# Mutating a nanobody against ImmR

The target was the bacterial HTH-type transcriptional regulator ImmR.

Target sequence: MDIGKRIRKLREKRGIEQLELAKALHIPQSKMNKIESGYQKRIEPDLLVELSKVLNVTVDYLVGSSNEANISKVEDINYFKNKIAEEFPDIDLMFKDMESLNAEDMKEIYEYIKFKKSQKK

Starting nanobody, numbered sequentially along the chain rather than by an antibody scheme: EVQLVESGGGLVQTGGSLRLSCTASGSIFDAALMGWYRQVPGTQYELVAGILIGGKLIYEDSVKGRFTISRDNAKNTLYLQMNSLKPEDTGMYYCAGNFDGLDSRSWGQGTQVTVSS

Structure prediction before any mutation:
Amino acid sequence: MDIGKRIRKLREKRGIEQLELAKALHIPQSKMNKIESGYQKRIEPDLLVELSKVLNVTVDYLVGSSNEANISKVEDINYFKNKIAEEFPDIDLMFKDMESLNAEDMKEIYEYIKFKKSQKK
Amino acid sequence: EVQLVESGGGLVQTGGSLRLSCTASGSIFDAALMGWYRQVPGTQYELVAGILIGGKLIYEDSVKGRFTISRDNAKNTLYLQMNSLKPEDTGMYYCAGNFDGLDSRSWGQGTQVTVSS
Repeated sequence: MDIGKRIRKLREKRGIEQLELAKALHIPQSKMNKIESGYQKRIEPDLLVELSKVLNVTVDYLVGSSNEANISKVEDINYFKNKIAEEFPDIDLMFKDMESLNAEDMKEIYEYIKFKKSQKK
Repeated sequence: EVQLVESGGGLVQTGGSLRLSCTASGSIFDAALMGWYRQVPGTQYELVAGILIGGKLIYEDSVKGRFTISRDNAKNTLYLQMNSLKPEDTGMYYCAGNFDGLDSRSWGQGTQVTVSS
């Protein structure tokens, strides 16, 4: 899915009108429409950053580099990954195999490891 | 469904100030957009001021510098501070929000603002 279609899908999911998004970015609605339709392929880096802020998603999600759109959930994923590594250094986890997991999945994995370790001896 | 209740409207003289409040039955932090709209008689609503979930503010050009939108997430309350009011600001003001999990914008019942000469 190209970046323009991702932007449009996010905006529509959030119920934001195209004109409202354009006003928030200080651009004409015609430019917003060209971006969303894919007619304009290049998006200025500053505008891309503002889009991520306005839509409350990571830039990586907008460009398709990540499946996690929620900024606070990305922080939660990293938080639990670090917690597992710190608290259970003897557990061999391949975090690369967990890249498709969301923040709730990572929390459940952490809680399960913690529970199992508490049951030993 | 999230319910929105506006208050703070009234009659004020030109140059005066009013503070509108909108209390939500659910968290406004989760709203993609929280905003104040006013209805021009016989037409559609126009966005007066809005705040997007990421914190970005929107103001209609005619109110820029005179109105300030803000929110208190702990109280689930949206505010509109209206200063230097003009007769052109007279209208019914509605609080509205786009809440996660809902397929349409939620609207309050409105509060009347009347600015006399």

All structures, and all verdicts on whether a mutation helped, hurt or preserved binding, were computed rather than measured.

## Round 1: Gly54→Asp

When Gly54→Asp was put into the binder's CDR2, predicted affinity for the target rose. Glycine had only grazed the target's Lys53, Val54 and Asn56, whereas aspartate rested against Lys53 and Val54, despite the like charge of the target's Glu50 nearby. The pose shifted: the binder's Lys56 and Ile58 gained contact with target Glu50 and Glu20 respectively, while its Arg105 lost a salt bridge to target Glu17. The closer fit may have outweighed these costs. This variant became the reference, the design to be mutated and compared against next.

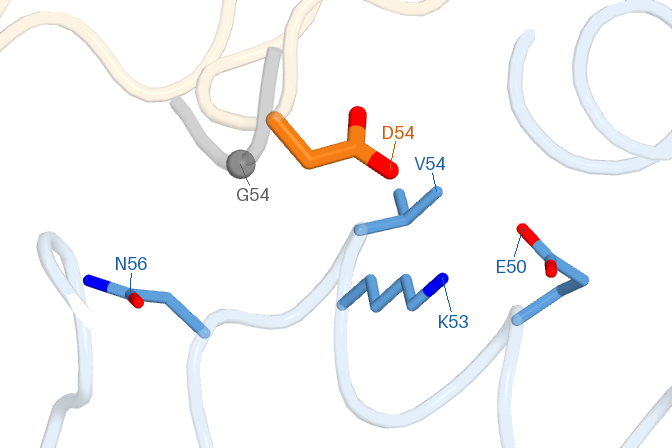
Gly54→Asp, with the old residue in gray, the new in orange, and the target's Glu50, Lys53, Val54 and Asn56 in blue. Here and below, any dashes link polar atoms that lie close in one sampled model; only those that persist from model to model count as bonds in the text.

## Round 2: Asp30→Ser, Ala32→Glu, Leu52→Ser and Asp54→Trp

In silico, the variant with Asp30→Ser, Ala32→Glu, Leu52→Ser and Asp54→Trp fell far below the reference in affinity, and no reliable complex emerged. In CDR1, Asp30 had made no steady contact and Ala32 had met the target's Arg14. In CDR2, Leu52 had covered the target's Ile16, Ala24 and Val54. Losing that hydrophobic cover or crowding position 54 could have hurt, but the effects were inseparable.

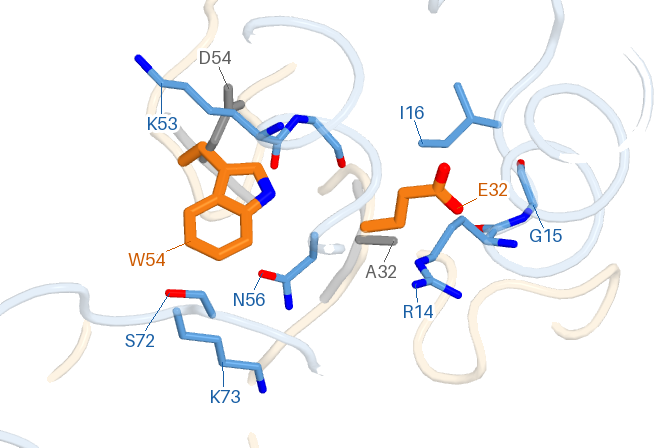
Asp54→Trp and Ala32→Glu overlaid on the earlier pose, near target Arg14, Ile16, Lys53, Val54 and Asn56.

## Round 3: Asp54→Ile

Asp54→Ile greatly weakened predicted binding, leaving the binder's placement uncertain. It removed the like charge near the target's Glu50, so that repulsion was apparently not the main limitation. A branched hydrocarbon may have suited the spot beside the target's Lys53 less well than a short carboxylate. Asp54 was kept.

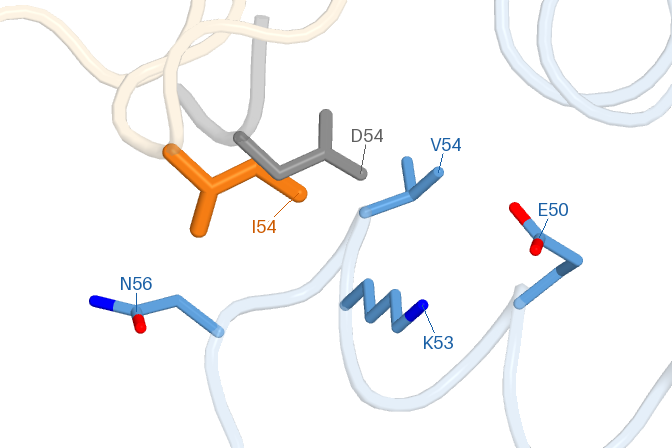
Asp54→Ile with the target's Glu50, Lys53, Val54 and Asn56.

## Round 4: Ile53→Gln

When Ile53→Gln was introduced into CDR2, predicted affinity dropped sharply and no dependable pose was found. Isoleucine had leaned on the target's Asn56. Glutamine could in principle hydrogen-bond to asparagine, but the result suggested that a compact nonpolar side chain fitted better here. The mutation was discarded.

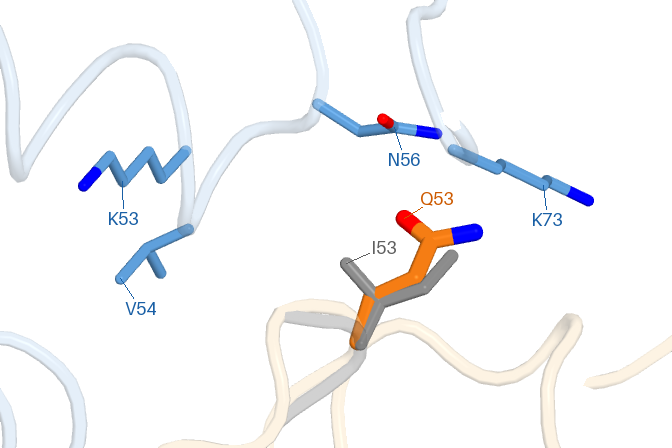
Ile53→Gln superimposed on the earlier pose, with target Lys53, Val54, Asn56 and Lys73.

## Round 5: Ala32→Tyr

In silico, the Ala32→Tyr variant's affinity improved greatly over the reference. Both residues contacted the target's Arg14, so this CDR1 position kept its partner. An aromatic ring offers far more surface than a methyl group and can lie along an arginine side chain, which plausibly explained the gain. Tyr32 was carried forward.

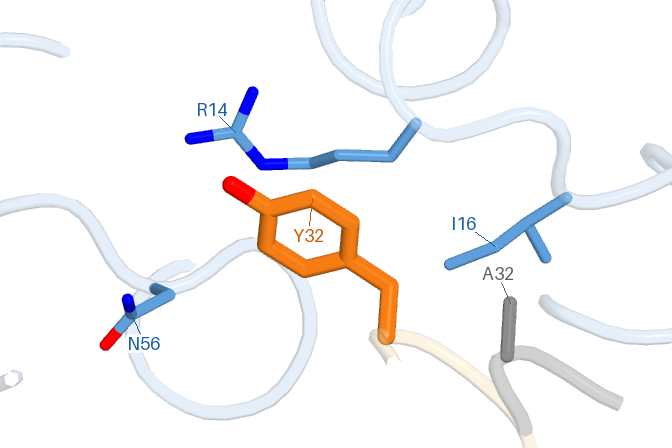
Ala32→Tyr beside the target's Arg14, Ile16 and Asn56.

## Round 6: Asp54→His

Asp54→His weakened predicted binding. Histidine kept contact with the target's Lys53 and hydrogen-bonded to its backbone and to target Asn56, while the binder's Asn73 gained a hydrogen bond to target Glu86. However, both His54 and the binder's Lys56 lost contact with the target's Val54. The added hydrogen bonds seemingly did not repay that lost packing, and Asp54 stayed.

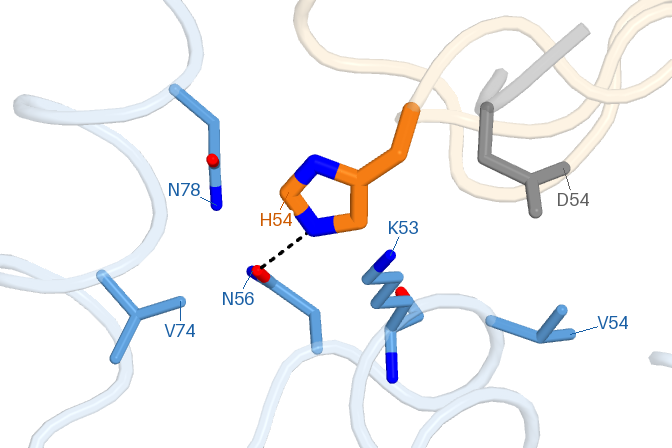
Asp54→His with the target's Lys53, Val54 and Asn56.

## Round 7: Phe29→Ser, Tyr32→Ile, Ile53→Val and Ile58→Thr

When Phe29→Ser, Tyr32→Ile, Ile53→Val and Ile58→Thr were made together, predicted affinity fell steeply, without a credible bound arrangement. Phe29 in CDR1 had only brushed the target's Lys83, but Tyr32 had lain against its Arg14, Ile53 against its Asn56, and Ile58 in CDR2 against its Glu20, Lys23 and Ala24. Every replacement was smaller, so lost surface was a possible cause, though no single mutation could be blamed.

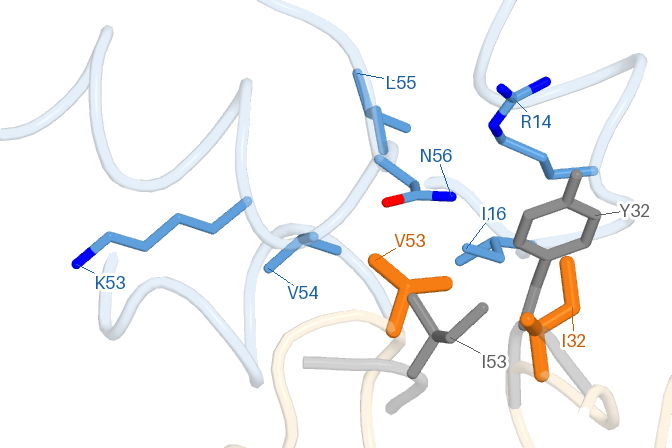
Tyr32→Ile and Ile53→Val overlaid on the earlier pose, near target Arg14, Ile16, Val54 and Asn56.

## Round 8: Met34→Val, Leu52→Thr, Ile53→Val and Asp103→Ser

In silico, the variant with Met34→Val, Leu52→Thr, Ile53→Val and Asp103→Ser surpassed the reference in affinity. Thr52 kept leucine's contact with the target's Val54 but not with its Ala24. Val53 held on to the target's Asn56 and also reached its Lys73, while the binder's Ile58 lost touch with target Glu20. Positions 34 in CDR1 and 103 in CDR3 had no steady contacts before or after. The contacts did not clearly explain the gain, and all four mutations entered the reference as a set.

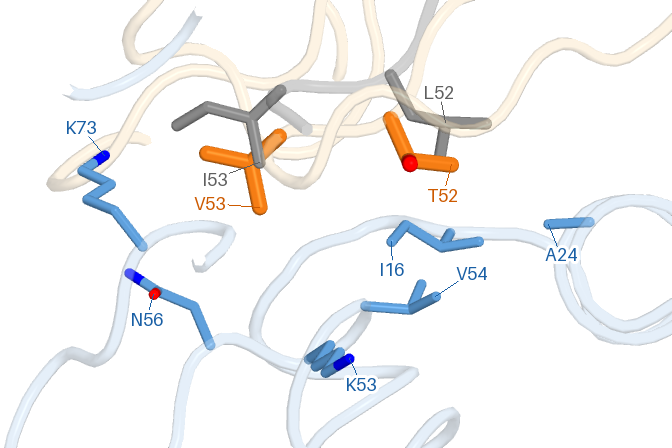
Ile53→Val and Leu52→Thr with the target's Ile16, Ala24, Val54, Asn56 and Lys73.

## Round 9: Phe29→Leu, Val53→Asp, Asp54→Val and Arg105→Tyr

Together, Phe29→Leu, Val53→Asp, Asp54→Val and Arg105→Tyr severely weakened predicted binding, and the complex could not be modelled with confidence. Phe29 had been marginal to the interface, but Arg105 in CDR3 had formed a salt bridge with the target's Glu20 and a hydrogen bond to its Gly15 backbone. Tyrosine could not supply that charge. The polar residue at 53 and branched hydrocarbon at 54 also echoed rounds 4 and 3, leaving several possible causes.

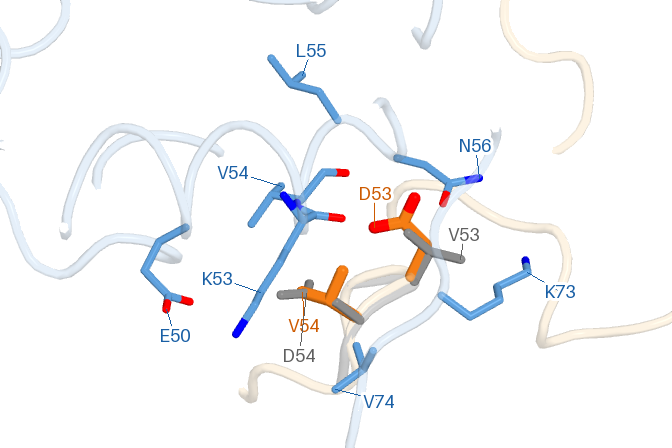
Asp54→Val and Val53→Asp placed on the earlier pose, with target Glu50, Lys53, Val54, Asn56 and Lys73.

## Round 10: Leu57→Ile

When Leu57→Ile was put into CDR2, predicted affinity held about level. Neither residue made steady contact with the target, so exchanging these similar side chains probably left the interface undisturbed. The reference kept Leu57.

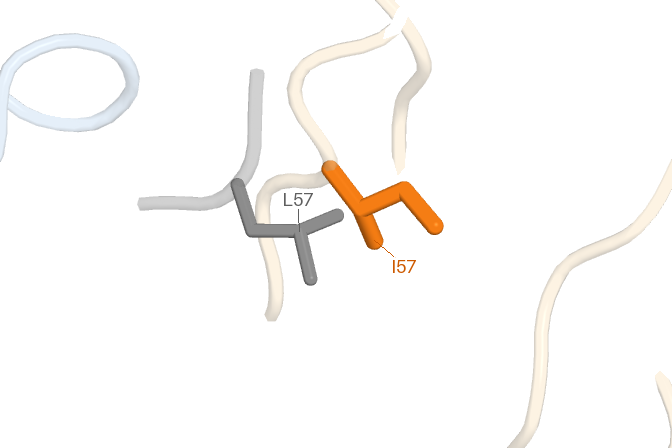
Leu57→Ile, with no target residue near enough to be drawn.

## Round 11: Phe29→His

In silico, the Phe29→His variant's affinity declined steeply relative to the reference, and its pose was unresolved. Phe29 had merely skimmed the target's Lys73, which did not explain so large a loss. It may instead have supported the shape of CDR1, a hydrophobic role that the more polar histidine would fill poorly. Phe29 was retained.

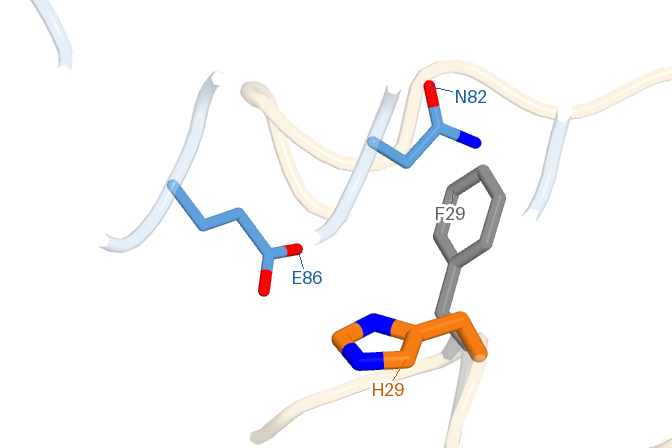
Phe29→His superimposed on the earlier pose, with the target's Asn82 and Glu86.

## Round 12: Lys56→Arg

Lys56→Arg left predicted binding essentially unchanged. Arginine preserved this CDR2 position's salt bridge to the target's Glu50 and its contacts with target Ala24 and Val54, adding a hydrogen bond to the Ala24 backbone. Meanwhile, the binder's Thr52 lost contact with target Val54, and its Asp54 no longer sat close to target Glu50. Either long, positive side chain appeared to serve, and the reference kept lysine.

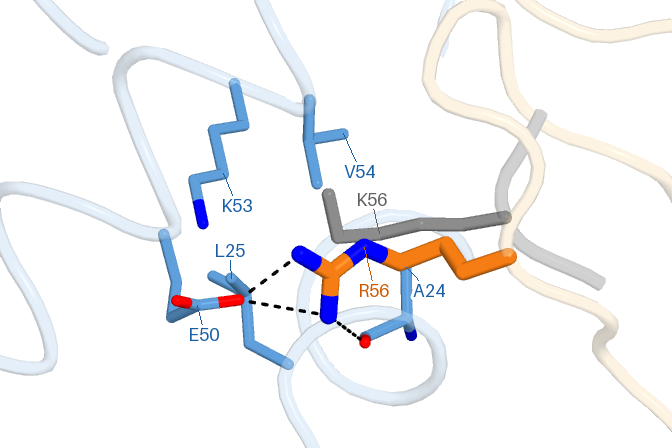
Lys56→Arg among the target's Ala24, Leu25, Glu50, Lys53 and Val54.

## Round 13: Asp30→Asn, Tyr32→Gly, Asp54→Ala and Arg105→Gln

When Asp30→Asn, Tyr32→Gly, Asp54→Ala and Arg105→Gln were combined, predicted affinity plunged and no trustworthy pose remained. Asp30 had scarcely reached the target's Lys73. The other mutations removed the ring lying against target Arg14 and Asn56, the carboxylate beside target Lys53, and the charge paired with target Glu20. Any of these losses could have contributed, and none was adopted.

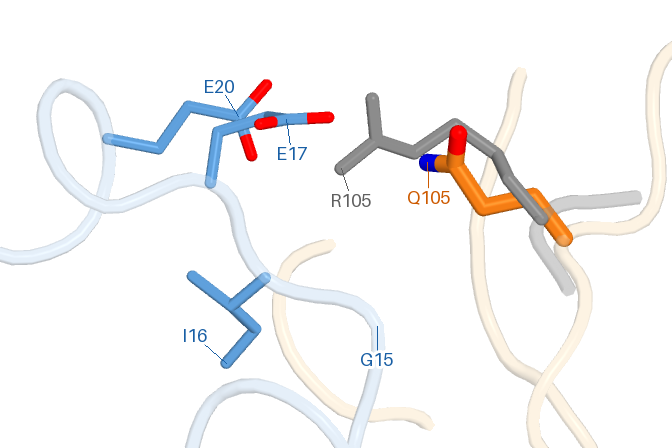
Arg105→Gln overlaid on the earlier pose, with target Gly15, Ile16, Glu17 and Glu20.

## Round 14: Asn98→Leu

In silico, the Asn98→Leu variant's affinity dropped far below that of the reference, with no convincing complex. Asn98 in CDR3 had nestled against the target's Gly15 and hydrogen-bonded to the backbone of its Arg14 and Gly15. Leucine is similar in size but its side chain cannot form hydrogen bonds, so those polar links were probably essential. Asn98 stayed.

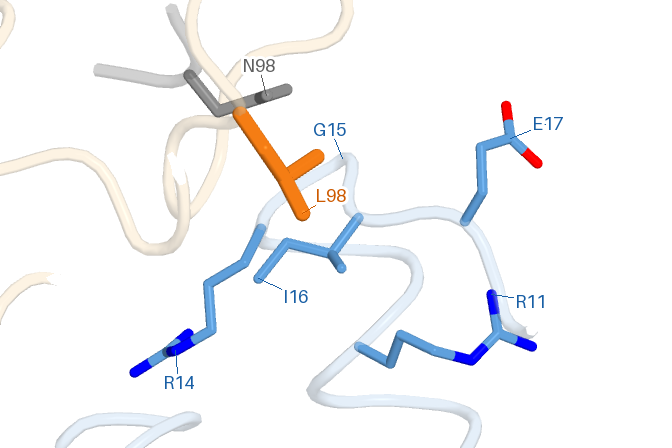
Asn98→Leu placed on the earlier pose, beside target Arg14, Gly15 and Ile16.

## Round 15: Asp30→Asn, Asp54→Glu, Leu102→Phe and Arg105→Lys

The set Asp30→Asn, Asp54→Glu, Leu102→Phe and Arg105→Lys greatly weakened predicted binding and shifted the pose. Asn30 made no steady contact, and Phe102 in CDR3 only grazed the target's Lys13 and Arg14. Lys105 kept the salt bridge to target Glu20 but lost the hydrogen bond to the target's Gly15 backbone.

Glu54 remained near the target's Glu50 and against its Lys53, but left its Val54, as did the binder's Thr52 and Lys56. Lys56 also gave up packing against target Glu50, gaining contact with target His26 and a hydrogen bond to the target's Ala24 backbone. As in round 6, uncovering the target's Val54 may have been costly, although no mutation was isolated.

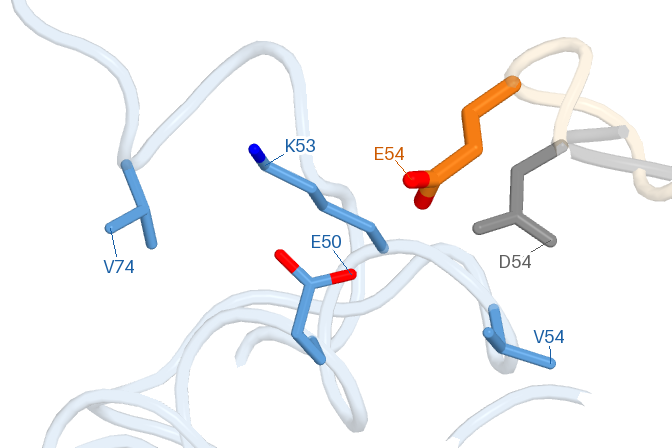
Asp54→Glu with the target's Glu50, Lys53, Val54 and Val74.

## Round 16: Phe29→Arg, Asp30→Tyr, Ile58→Pro and Asn98→Ile

When Phe29→Arg, Asp30→Tyr, Ile58→Pro and Asn98→Ile went into the binder, predicted affinity fell sharply and the binding mode became uncertain. Positions 29 and 30 had only flanked the target's Lys73, whereas Ile58 had rested on its Lys23 and Ala24. Proline may have distorted the binder's backbone there, and isoleucine at 98 could not reproduce asparagine's hydrogen bonds. The individual costs remained unknown.

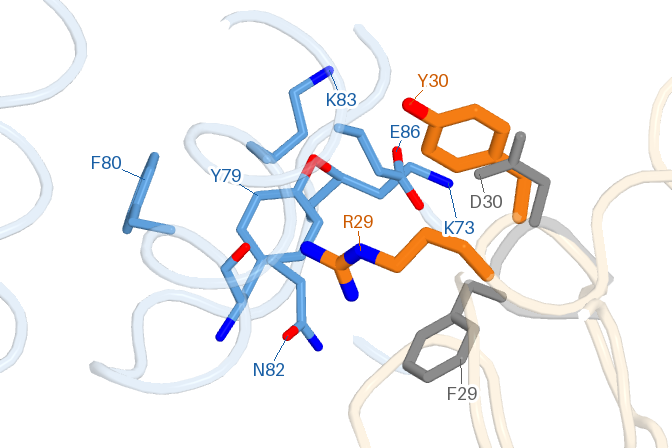
Asp30→Tyr and Phe29→Arg overlaid on the earlier pose, near target Lys73, Tyr79, Asn82, Lys83 and Glu86.

## Round 17: Leu33→Val, Thr52→His, Asp54→Val and Leu102→Phe

In silico, the variant with Leu33→Val, Thr52→His, Asp54→Val and Leu102→Phe declined greatly in affinity and yielded no reliable pose. Leu33 in CDR1 had contacted the target's Glu20, Thr52 and Asp54 had both met its Val54, and Leu102 had just brushed its Lys13. Disruption around the target's Val54 was again plausible, but could not be separated from the other changes.

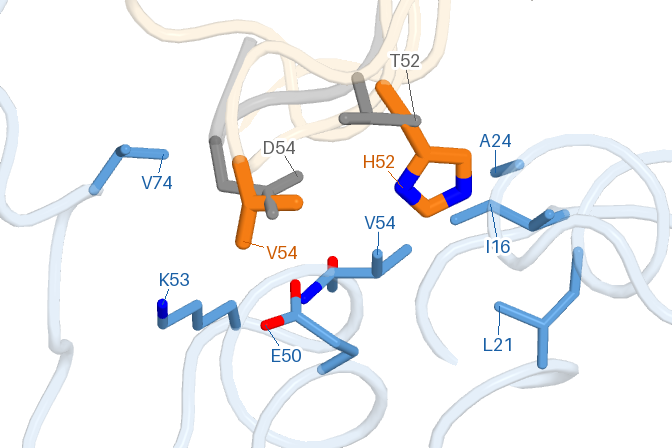
Asp54→Val and Thr52→His superimposed on the earlier pose, with target Ile16, Ala24, Glu50, Lys53 and Val54.

## Round 18: Tyr32→Arg

Tyr32→Arg drastically weakened predicted binding, leaving no well-defined complex. Tyrosine had lain against the target's Arg14 and Asn56. Arginine gave up the ring and would have brought a positive charge next to that of Arg14, which could explain why it fared poorly where even alanine had been tolerated. Tyr32 was kept.

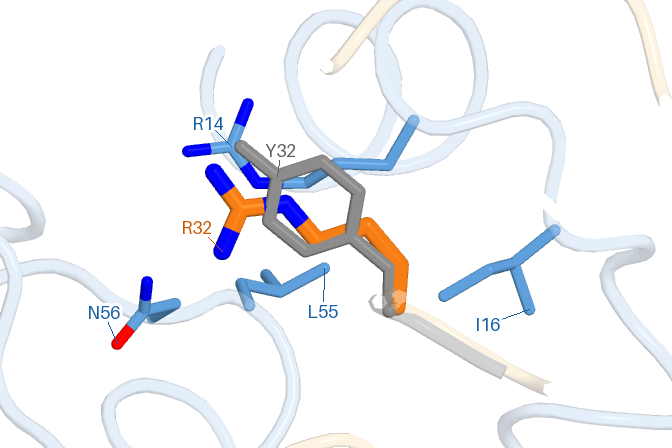
Tyr32→Arg overlaid on the earlier pose, with target Arg14, Ile16, Leu55 and Asn56.

## The resulting design

The best design was the reference established in round 8, carrying Ala32→Tyr, Met34→Val, Leu52→Thr, Ile53→Val, Gly54→Asp and Asp103→Ser. It was predicted to bind far better than the starting nanobody, although its interface was modelled with only moderate confidence.

Final sequence: EVQLVESGGGLVQTGGSLRLSCTASGSIFDAYLVGWYRQVPGTQYELVAGITVDGKLIYEDSVKGRFTISRDNAKNTLYLQMNSLKPEDTGMYYCAGNFDGLSSRSWGQGTQVTVSS

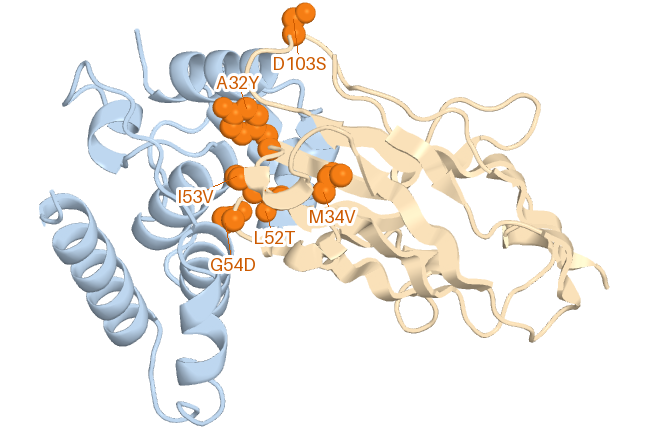
The whole final complex, with the target in pale blue, the binder in pale orange, and side chains that differ from the start as orange spheres.

## What ImmR wants from a binder

Around the target's Arg14 and Gly15, the predictions favored tyrosine at binder position 32 and a hydrogen-bonding asparagine at 98. The target's Glu20 was held by a salt bridge from the binder's Arg105, a hydrogen bond from framework Tyr37, and packing from Leu33 and framework Leu47, though none of these was tested alone.

Along CDR2, the predictions favored keeping the target's Val54 covered. The preferred pattern was threonine or leucine at binder position 52, a compact nonpolar valine or isoleucine at 53, and aspartate at 54, despite the nearby like charge. Lysine or arginine at 56 paired with the target's Glu50, while the binder's Ile58 rested against target Lys23 and Ala24.

The single mutations to avoid, by these predictions, were arginine at binder position 32, glutamine at 53, isoleucine or histidine at 54, leucine at 98, and histidine in place of Phe29, even though that phenylalanine hardly met the target. Extra hydrogen bonds brought no predicted gain when they came with lost packing against the target's Val54.